The target is a peptidase of the S24 family from Gammaproteobacteria, and the sequence shown may be a single domain of the protein.

Target sequence: MIELIEGDTPNEVRELPEQYAAIPQLTAIAAAGNGHLNDHVEVNGGLVFKREWLHRKGLKPQHLIAFYAEGHSMEPTIADGDVLLLDKSQTDPVTRGIYAIRRPNGEISVKRLIQSLTGRWTIRSDNDDKRQFPDEPVSQDEMEGLAILGRIVWHAGVL

The site combines largely nonpolar strand residues, including target P24, I65, F67, I108, V110 and L149, with the loop around L26 and a polar patch formed by R51, Q62, H63 and K88. The binder is a 64-residue minibinder with an N-terminal loop and two helices.

Starting binder sequence: VRIRVDEEEIEKFLEQNLKEIIYDFLERLKSGEGSEEEAEKEFIKDLKIVFEFFFELEEEIKSQ

In silico complex, binder last:
């Protein structure tokens, strides 16, 4: 269950009932005002989940952060503008999982990691346009150079 | 798909994760689930996970 908590209630401003956990959400960089050069827009509030629901999913609130997806490389799995939930405790990749990865050049992106039967990893963009979003086979040395920041465990979009 | 974040957001979100780490630690002590030693180990583990993650985000900001 997702719930945004806005401040300024009459009595207990910005406090959550104990059964709920607030997950920090990175502010999306707003591109909507083309005449405005706002590099980012802070979204007030955050994601709120029931602690019981997180527990049933094996998720701990202190390991979670949310952010907006930007781009099309993971379509149709993740749409541009989706809210993603990242579990930073999951840094040992499991094949077919989706991860936030940092490359040696510093770039952070969200990709699927696929391990073949021989143990070799491939960084996959889910988008079928392979000319724009090719699969990237990864050598053992290159895999050791990736920083896996966490696993994407949930997403939501506005229809 | 890209992640974009600025330094002020990192500090704000680090604070929220730290609040949850403290909450979890105190709940373990209050509930009596496990030993104090186990609670302390989980506390240190959680801190390490959070700081390592946000260190990586700060490195990304510096490279932008």
């Amino acid at each position: 269950m997702i719930e945004l908590i806005e401040g300024d209630t009459p009595n207990e401003v910005r406090e959550l009932p104990e059964q709920y956990a607030a997950i920090p959400q990175l502010t999306a960089i707003a591109a909507a005002g083309n005449g405005h050069l706002n590099d980012h827009v802070e979204v007030n509030g955050g994601l709120v989940f029931k602690r019981e629901w997180l527990h049933r999913k094996g998720l701990k609130p202190q390991h979670l952060i949310a952010f907006y997806a930007e781009g099309h490389s993971m379509e149709p799995t993740i749409a541009d503008g989706d809210v993603l939930l990242l579990d930073k405790s999951q840094t040992d990749p499991v094949t077919r999982g989706i991860y936030a990865i940092r490359r040696p050049n510093g770039e952070i992106s969200v990709k699927r990691l696929i391990q073949s039967l021989t143990g070799r990893w491939t960084i996959r963009s889910d988008n079928d346009d392979k000319r724009q979003f090719p699969d990237e086979p990864v050598s053992q040395d290159e895999m050791e150079g990736l920083a896996i920041l966490g696993r994407i465990v949930w997403h939501a979009g506005v229809l | 798909v890209r992640i974009r974040v600025d330094e002020e957001e990192i500090e704000k979100f680090l604070e929220q994760n730290l609040k949850e780490i403290i909450y979890d630690f105190l709940e373990r002590l209050k509930s009596g689930e496990g030993s104090e030693e186990e609670a302390e180990k989980e506390f240190i583990k959680d801190l390490k996970i959070v700081f390592e993650f946000f260190f990586e985000l700060e490195e990304e900001i510096k490279s932008q």

All structures and effects on binding described here are computational predictions, not measurements. Each step alters the parent sequence, meaning the best design so far, and is compared with it. Substitutions always refer to the binder.

## Step 1: D46→A

D46→A, in helix 2, lowers predicted affinity. The aspartate hydrogen-bonds to and packs against target Q62 and H63, whereas alanine only grazes H63. Binder I49 also loses its H63 contact. The loss of hydrogen bonding probably explains the decline, and the parent is kept.

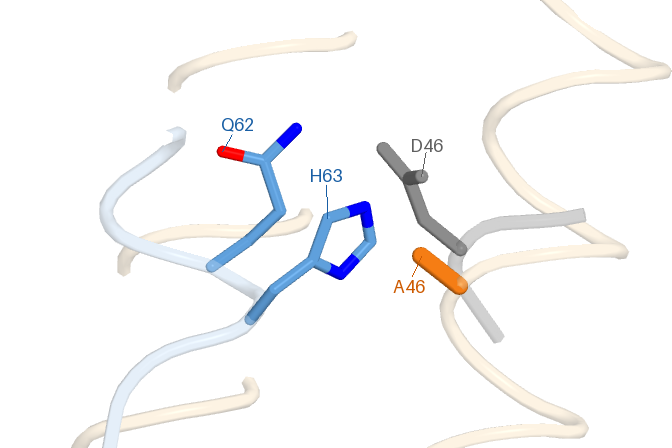
D46→A beside target Q62 and H63, with the old side chain in gray, the new one in orange and target residues in blue. The close-ups each come from a single predicted structure, whose polar contacts are dashed; the description keeps to bonds found in a majority of the models.

## Step 2: F53→N

With F53→N in helix 2, the design is predicted to bind far worse and has no reliable docked structure. The parent's ring rests on target I65, K88 and L149, a largely nonpolar surface that a small polar amide is unlikely to cover. F53 stays.

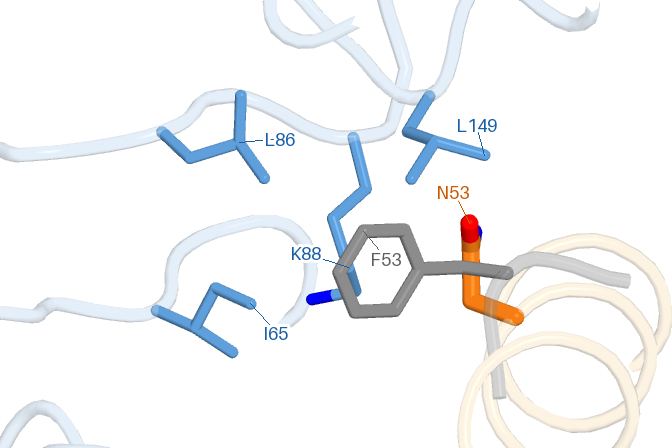
F53→N with target I65, L86, K88 and L149.

## Step 3: F13→I

F13→I, in helix 1, leaves predicted affinity about the same. Isoleucine keeps the packing on target P24, L26 and I65 and gives up Q25, suggesting that an aromatic ring is unnecessary here. The substitution is not adopted.

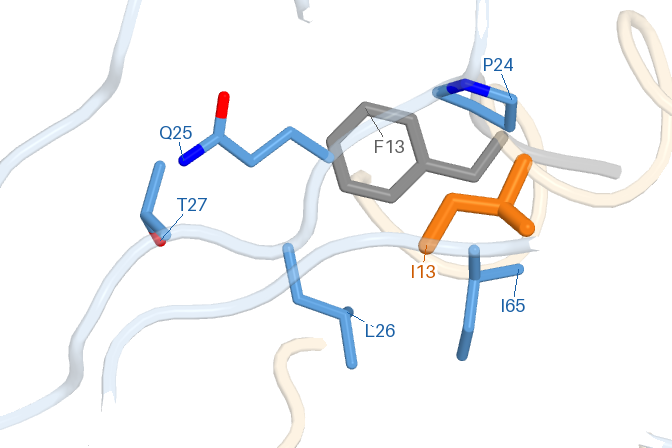
F13→I near target P24, Q25, L26 and I65.

## Step 4: F53→W

The F53→W variant scores level with the parent. Tryptophan retains target I65, K88 and L149, reaches L86 and hydrogen-bonds to the L149 backbone. The binder's loop gains contacts while F13, Q16 and D46 lose some. A larger ring appears to fit without net benefit, so the parent stands.

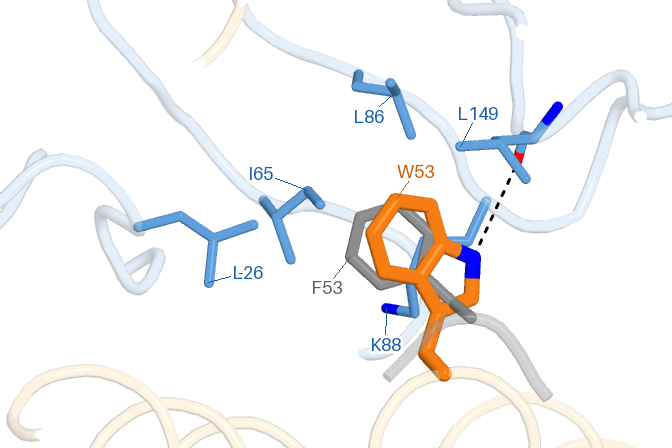
F53→W among target I65, L86, K88 and L149.

## Step 5: E20→Y

E20→Y, in helix 1, is predicted to destabilize the complex severely. Glutamate forms a salt bridge with target R51 and packs on P61 and Q62; the variant cannot be placed with confidence. Losing the charge pair is a plausible cause, and E20 is retained.

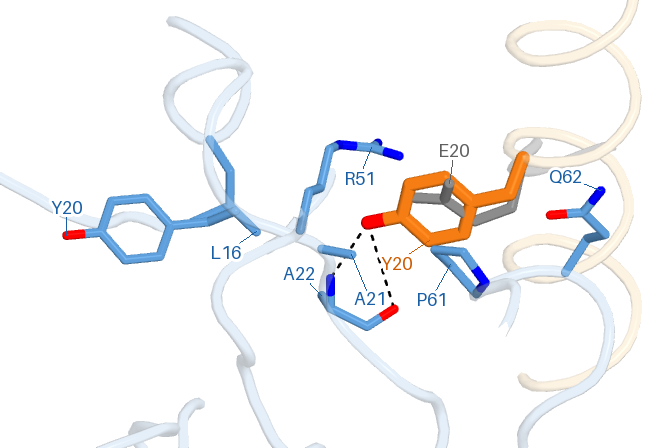
E20→Y with target A21, A22, R51, P61 and Q62.

## Step 6: I49→K

Predicted affinity falls sharply with I49→K in helix 2, and the binder's placement becomes uncertain. Isoleucine packs on target H63, K88 and S89. Lysine would bring a positive charge close to that K88 and may also pack less well. It is rejected.

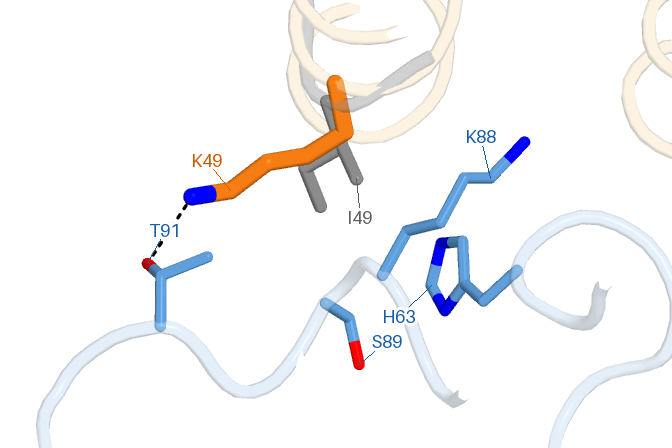
I49→K beside target H63, K88 and S89.

## Step 7: E42→K

E42→K, in helix 2, has little effect on predicted binding. The salt bridge to target K60 disappears and lysine finds no lasting partner, while binder D6 gains contacts with target L26 and A28. The bridge seems dispensable, or its loss is offset. The parent is unchanged.

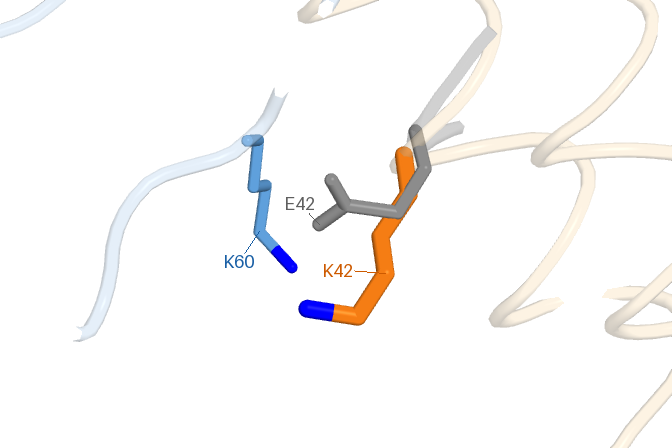
E42→K and target K60.

## Step 8: E59→D

E59→D, late in helix 2, raises predicted affinity. Glutamate only brushes target R102, but aspartate forms a salt bridge with it, perhaps because the shorter chain positions the carboxylate better. In the binder's loop, R4 and D6 also gain backbone hydrogen bonds to target T27 and L26, respectively. This variant becomes the parent sequence.

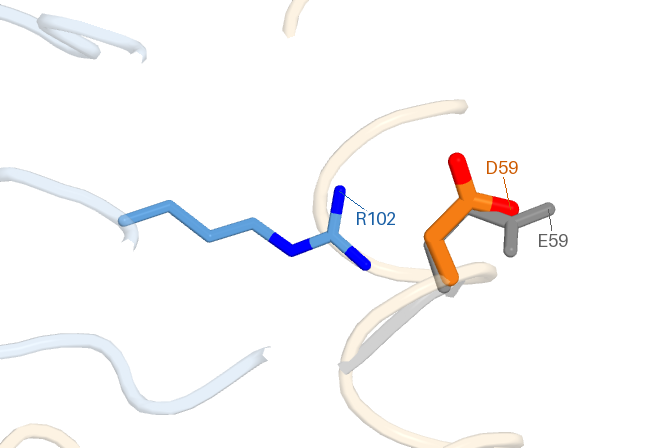
E59→D and target R102.

## Step 9: E20→Y/E27→K/V50→I

The combination E20→Y/E27→K/V50→I scores far below the parent. Y20 packs on target A21, A22, P61 and Q62 and hydrogen-bonds to the A22 backbone, but the R51 salt bridge is gone. K27, in helix 1, hardly reaches target E18, and I50, in helix 2, loses valine's contact with target K88. The binder's loop also sheds polar contacts. Step 5 makes tyrosine a likely contributor, although the effects are not separated here. None is kept.

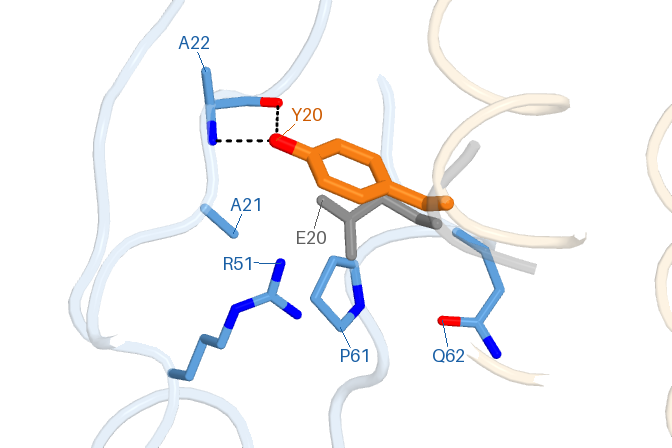
E20→Y with target A21, A22, R51, P61 and Q62.

## Step 10: E42→D/I49→Y/F53→I

E42→D/I49→Y/F53→I, all in helix 2, is predicted to bind much worse. D42 no longer pairs with target K60, while Y49 keeps isoleucine's partners. I53 holds only target K88, abandoning L26, I65 and L149. That lost packing would agree with step 2, but cannot be singled out as the cause. The set is discarded.

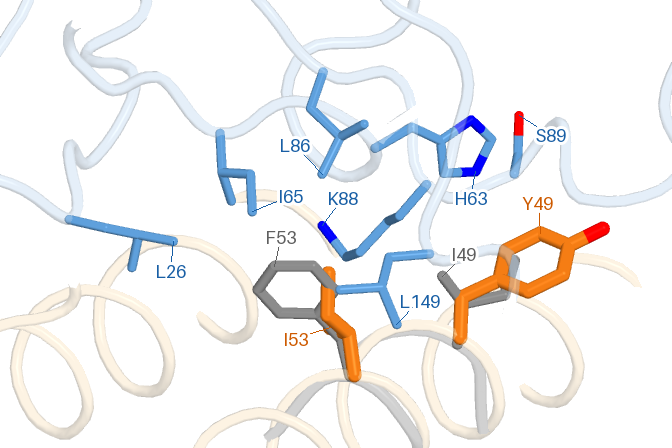
F53→I/I49→Y with target L26, H63, I65, K88, S89 and L149.

## Step 11: Q16→T

Predicted affinity is essentially unchanged by Q16→T in helix 1. Threonine still packs on target P24 but loses glutamine's packing and hydrogen bond with A22, which therefore seem to add little. The parent keeps Q16.

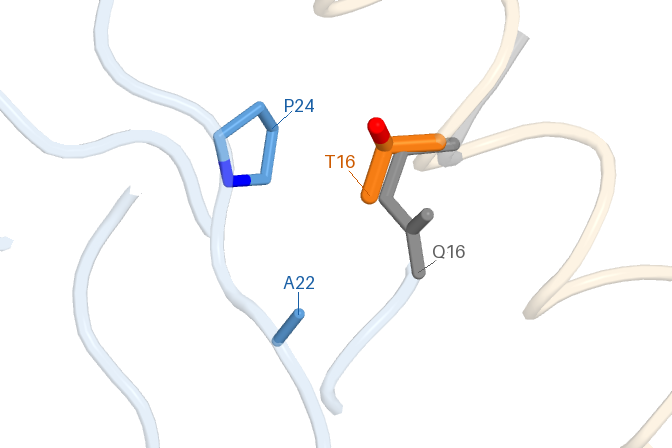
Q16→T beside target A22 and P24.

## Step 12: I3→E

I3→E, in the N-terminal loop, is predicted to destabilize the complex. Isoleucine packs on target F67, I108 and V110 and shares a backbone hydrogen bond with I108. Glutamate retains only F67, and binder R4 and D6 lose contacts too. A carboxylate probably suits this hydrophobic patch poorly, and I3 remains.

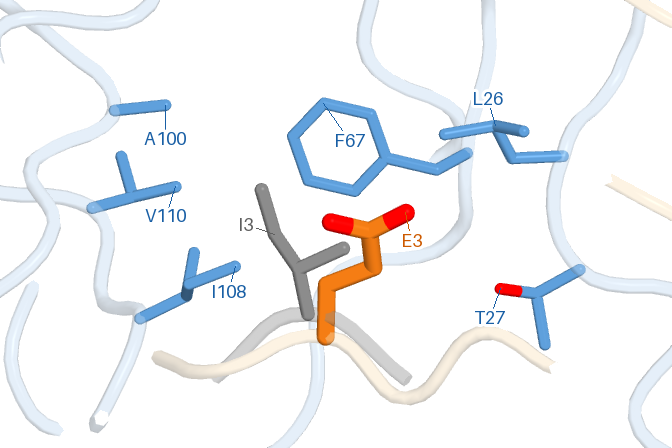
I3→E against target F67, I108 and V110.

## Step 13: D6→N

The loop substitution D6→N scores below the parent. Aspartate packs on target A28 and makes a backbone hydrogen bond with L26, whereas asparagine has no persistent contact. Binder R4 also loses its hydrogen bond to target T27. Since the backbone chemistry is unaltered, the side chain may influence the loop's shape. D6 is kept.

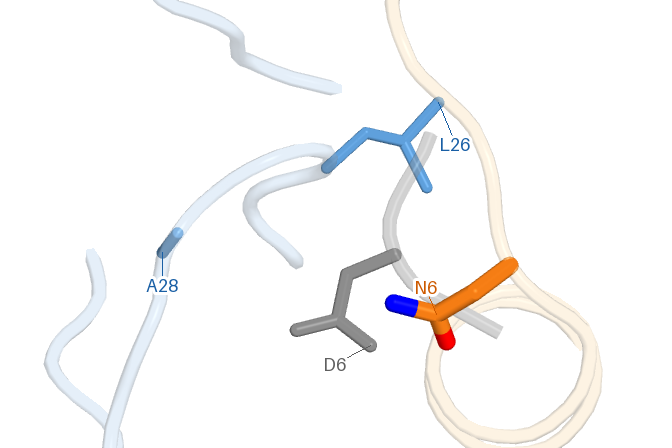
D6→N near target L26 and A28.

## Step 14: D46→L

With D46→L, predicted affinity drops steeply and no dependable binding mode emerges. Leucine resembles aspartate in shape, but its side chain cannot hydrogen-bond to target Q62 or H63. Together with step 1, this suggests a need for polarity here. The parent is retained.

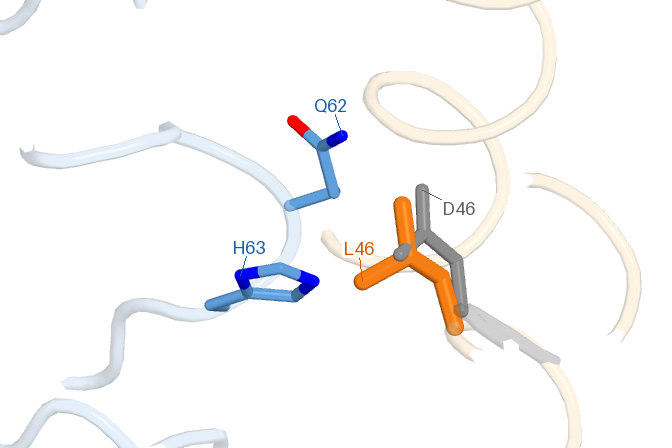
D46→L by target Q62 and H63, with the variant laid onto the earlier design's pose.

## Step 15: I21→A/E56→I/E60→I

I21→A/E56→I/E60→I is predicted to stabilize the complex. In helix 1, A21 still touches target Q62. In helix 2, I56 gives up a salt bridge to target R102 but stays on L149, and I60 adds packing on R102 to the existing I108 contact. The binder's loop loses backbone hydrogen bonds to target L26 and T27. Nonpolar side chains may suit L149 and I108 better than glutamates do, though no substitution is tested alone. All three enter the parent sequence.

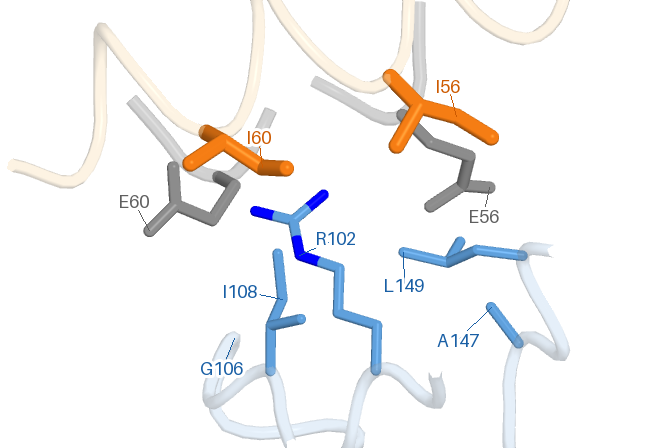
E56→I/E60→I with target R102, I108 and L149.

## Step 16: F13→V

Predicted affinity rises with F13→V. In this parent, phenylalanine packs on target P24 and L26; valine keeps both and also contacts I65. Binder D6 gains packing on target T27, and L57 on target L26. The smaller residue may let the binder settle closer, although isoleucine brought no gain in an earlier parent. V13 is carried forward.

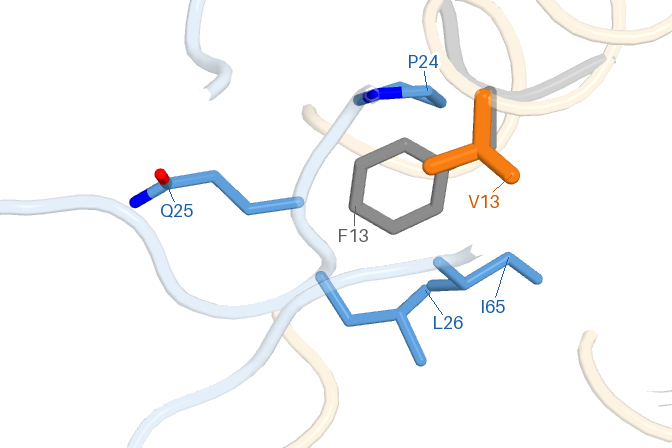
F13→V near target P24, L26 and I65.

## Step 17: E20→Y

In the updated parent, E20→Y is predicted to bind worse. Tyrosine packs on target A21, R51, P61 and Q62 and hydrogen-bonds to the A22 backbone. The penalty is milder than in step 5, yet the added contacts apparently cannot replace the R51 salt bridge. Glutamate stays.

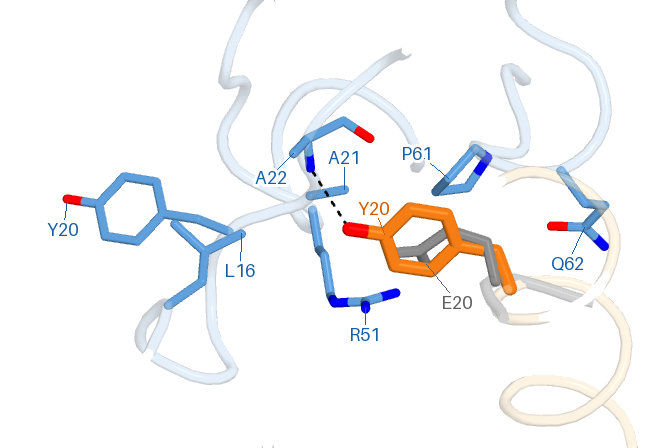
E20→Y among target A21, A22, R51, P61 and Q62.

## Step 18: D6→H/E8→W/D59→Q

D6→H/E8→W/D59→Q scores below the parent. H6 retains packing on target T27 but loses the contacts with L26 and A28. W8, in helix 1, packs on target I29, where glutamate only grazed A28. Q59 reduces the salt bridge with target R102 to a hydrogen bond. The losses at binder positions 6 and 59 fit steps 13 and 8, but their shares are unresolved. The parent is kept.

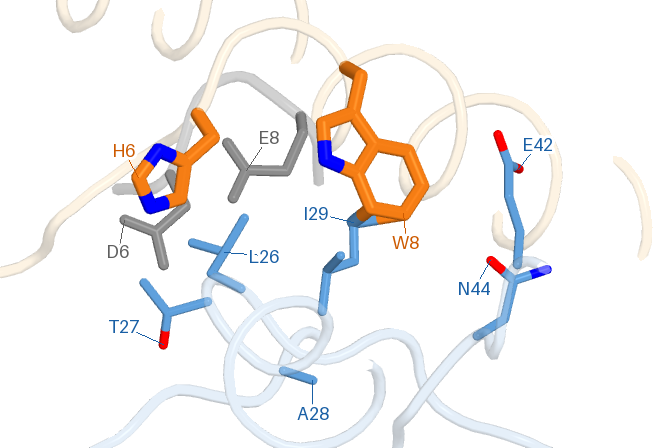
D6→H/E8→W with target L26, T27, A28 and I29.

## Final design and target preferences

The best design comes from step 16 and carries F13→V/I21→A/E56→I/E59→D/E60→I. It is predicted to bind far better than the starting design, with a confidently modelled interface.

Final binder sequence: VRIRVDEEEIEKVLEQNLKEAIYDFLERLKSGEGSEEEAEKEFIKDLKIVFEFFFILEDIIKSQ

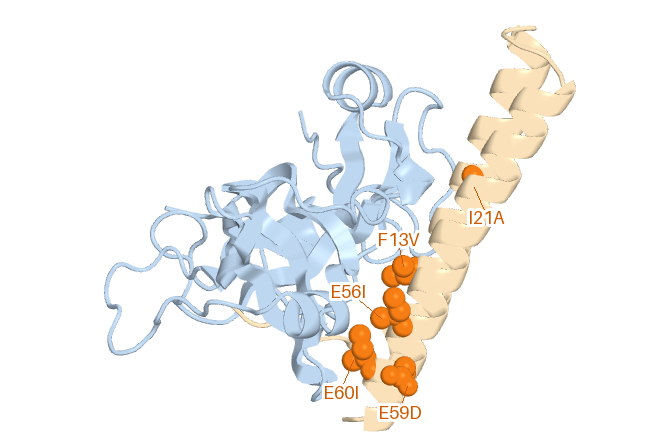
The whole final complex, with the target in pale blue, the binder in pale orange and side chains that differ from the start as orange spheres.

The predictions favor hydrophobic binder residues at several sites: isoleucine at 3 against target F67, I108 and V110, a compact valine at 13 against P24, L26 and I65, and an aromatic ring at 53 against I65, K88 and L149. Isoleucine at binder position 49 suits target H63, K88 and S89. Isoleucines at 56 and 60 are favored only as a set with A21.

Around this packing, the predictions favor precisely placed acidic residues: binder E20 facing target R51, D46 facing Q62 and H63, D59 facing R102, and D6 along the L26–A28 loop. Binder positions 16 and 42 appear more tolerant. The changes to avoid are those that remove these carboxylates, put glutamate at 3 or lysine at 49, or replace the ring at 53 with a small side chain.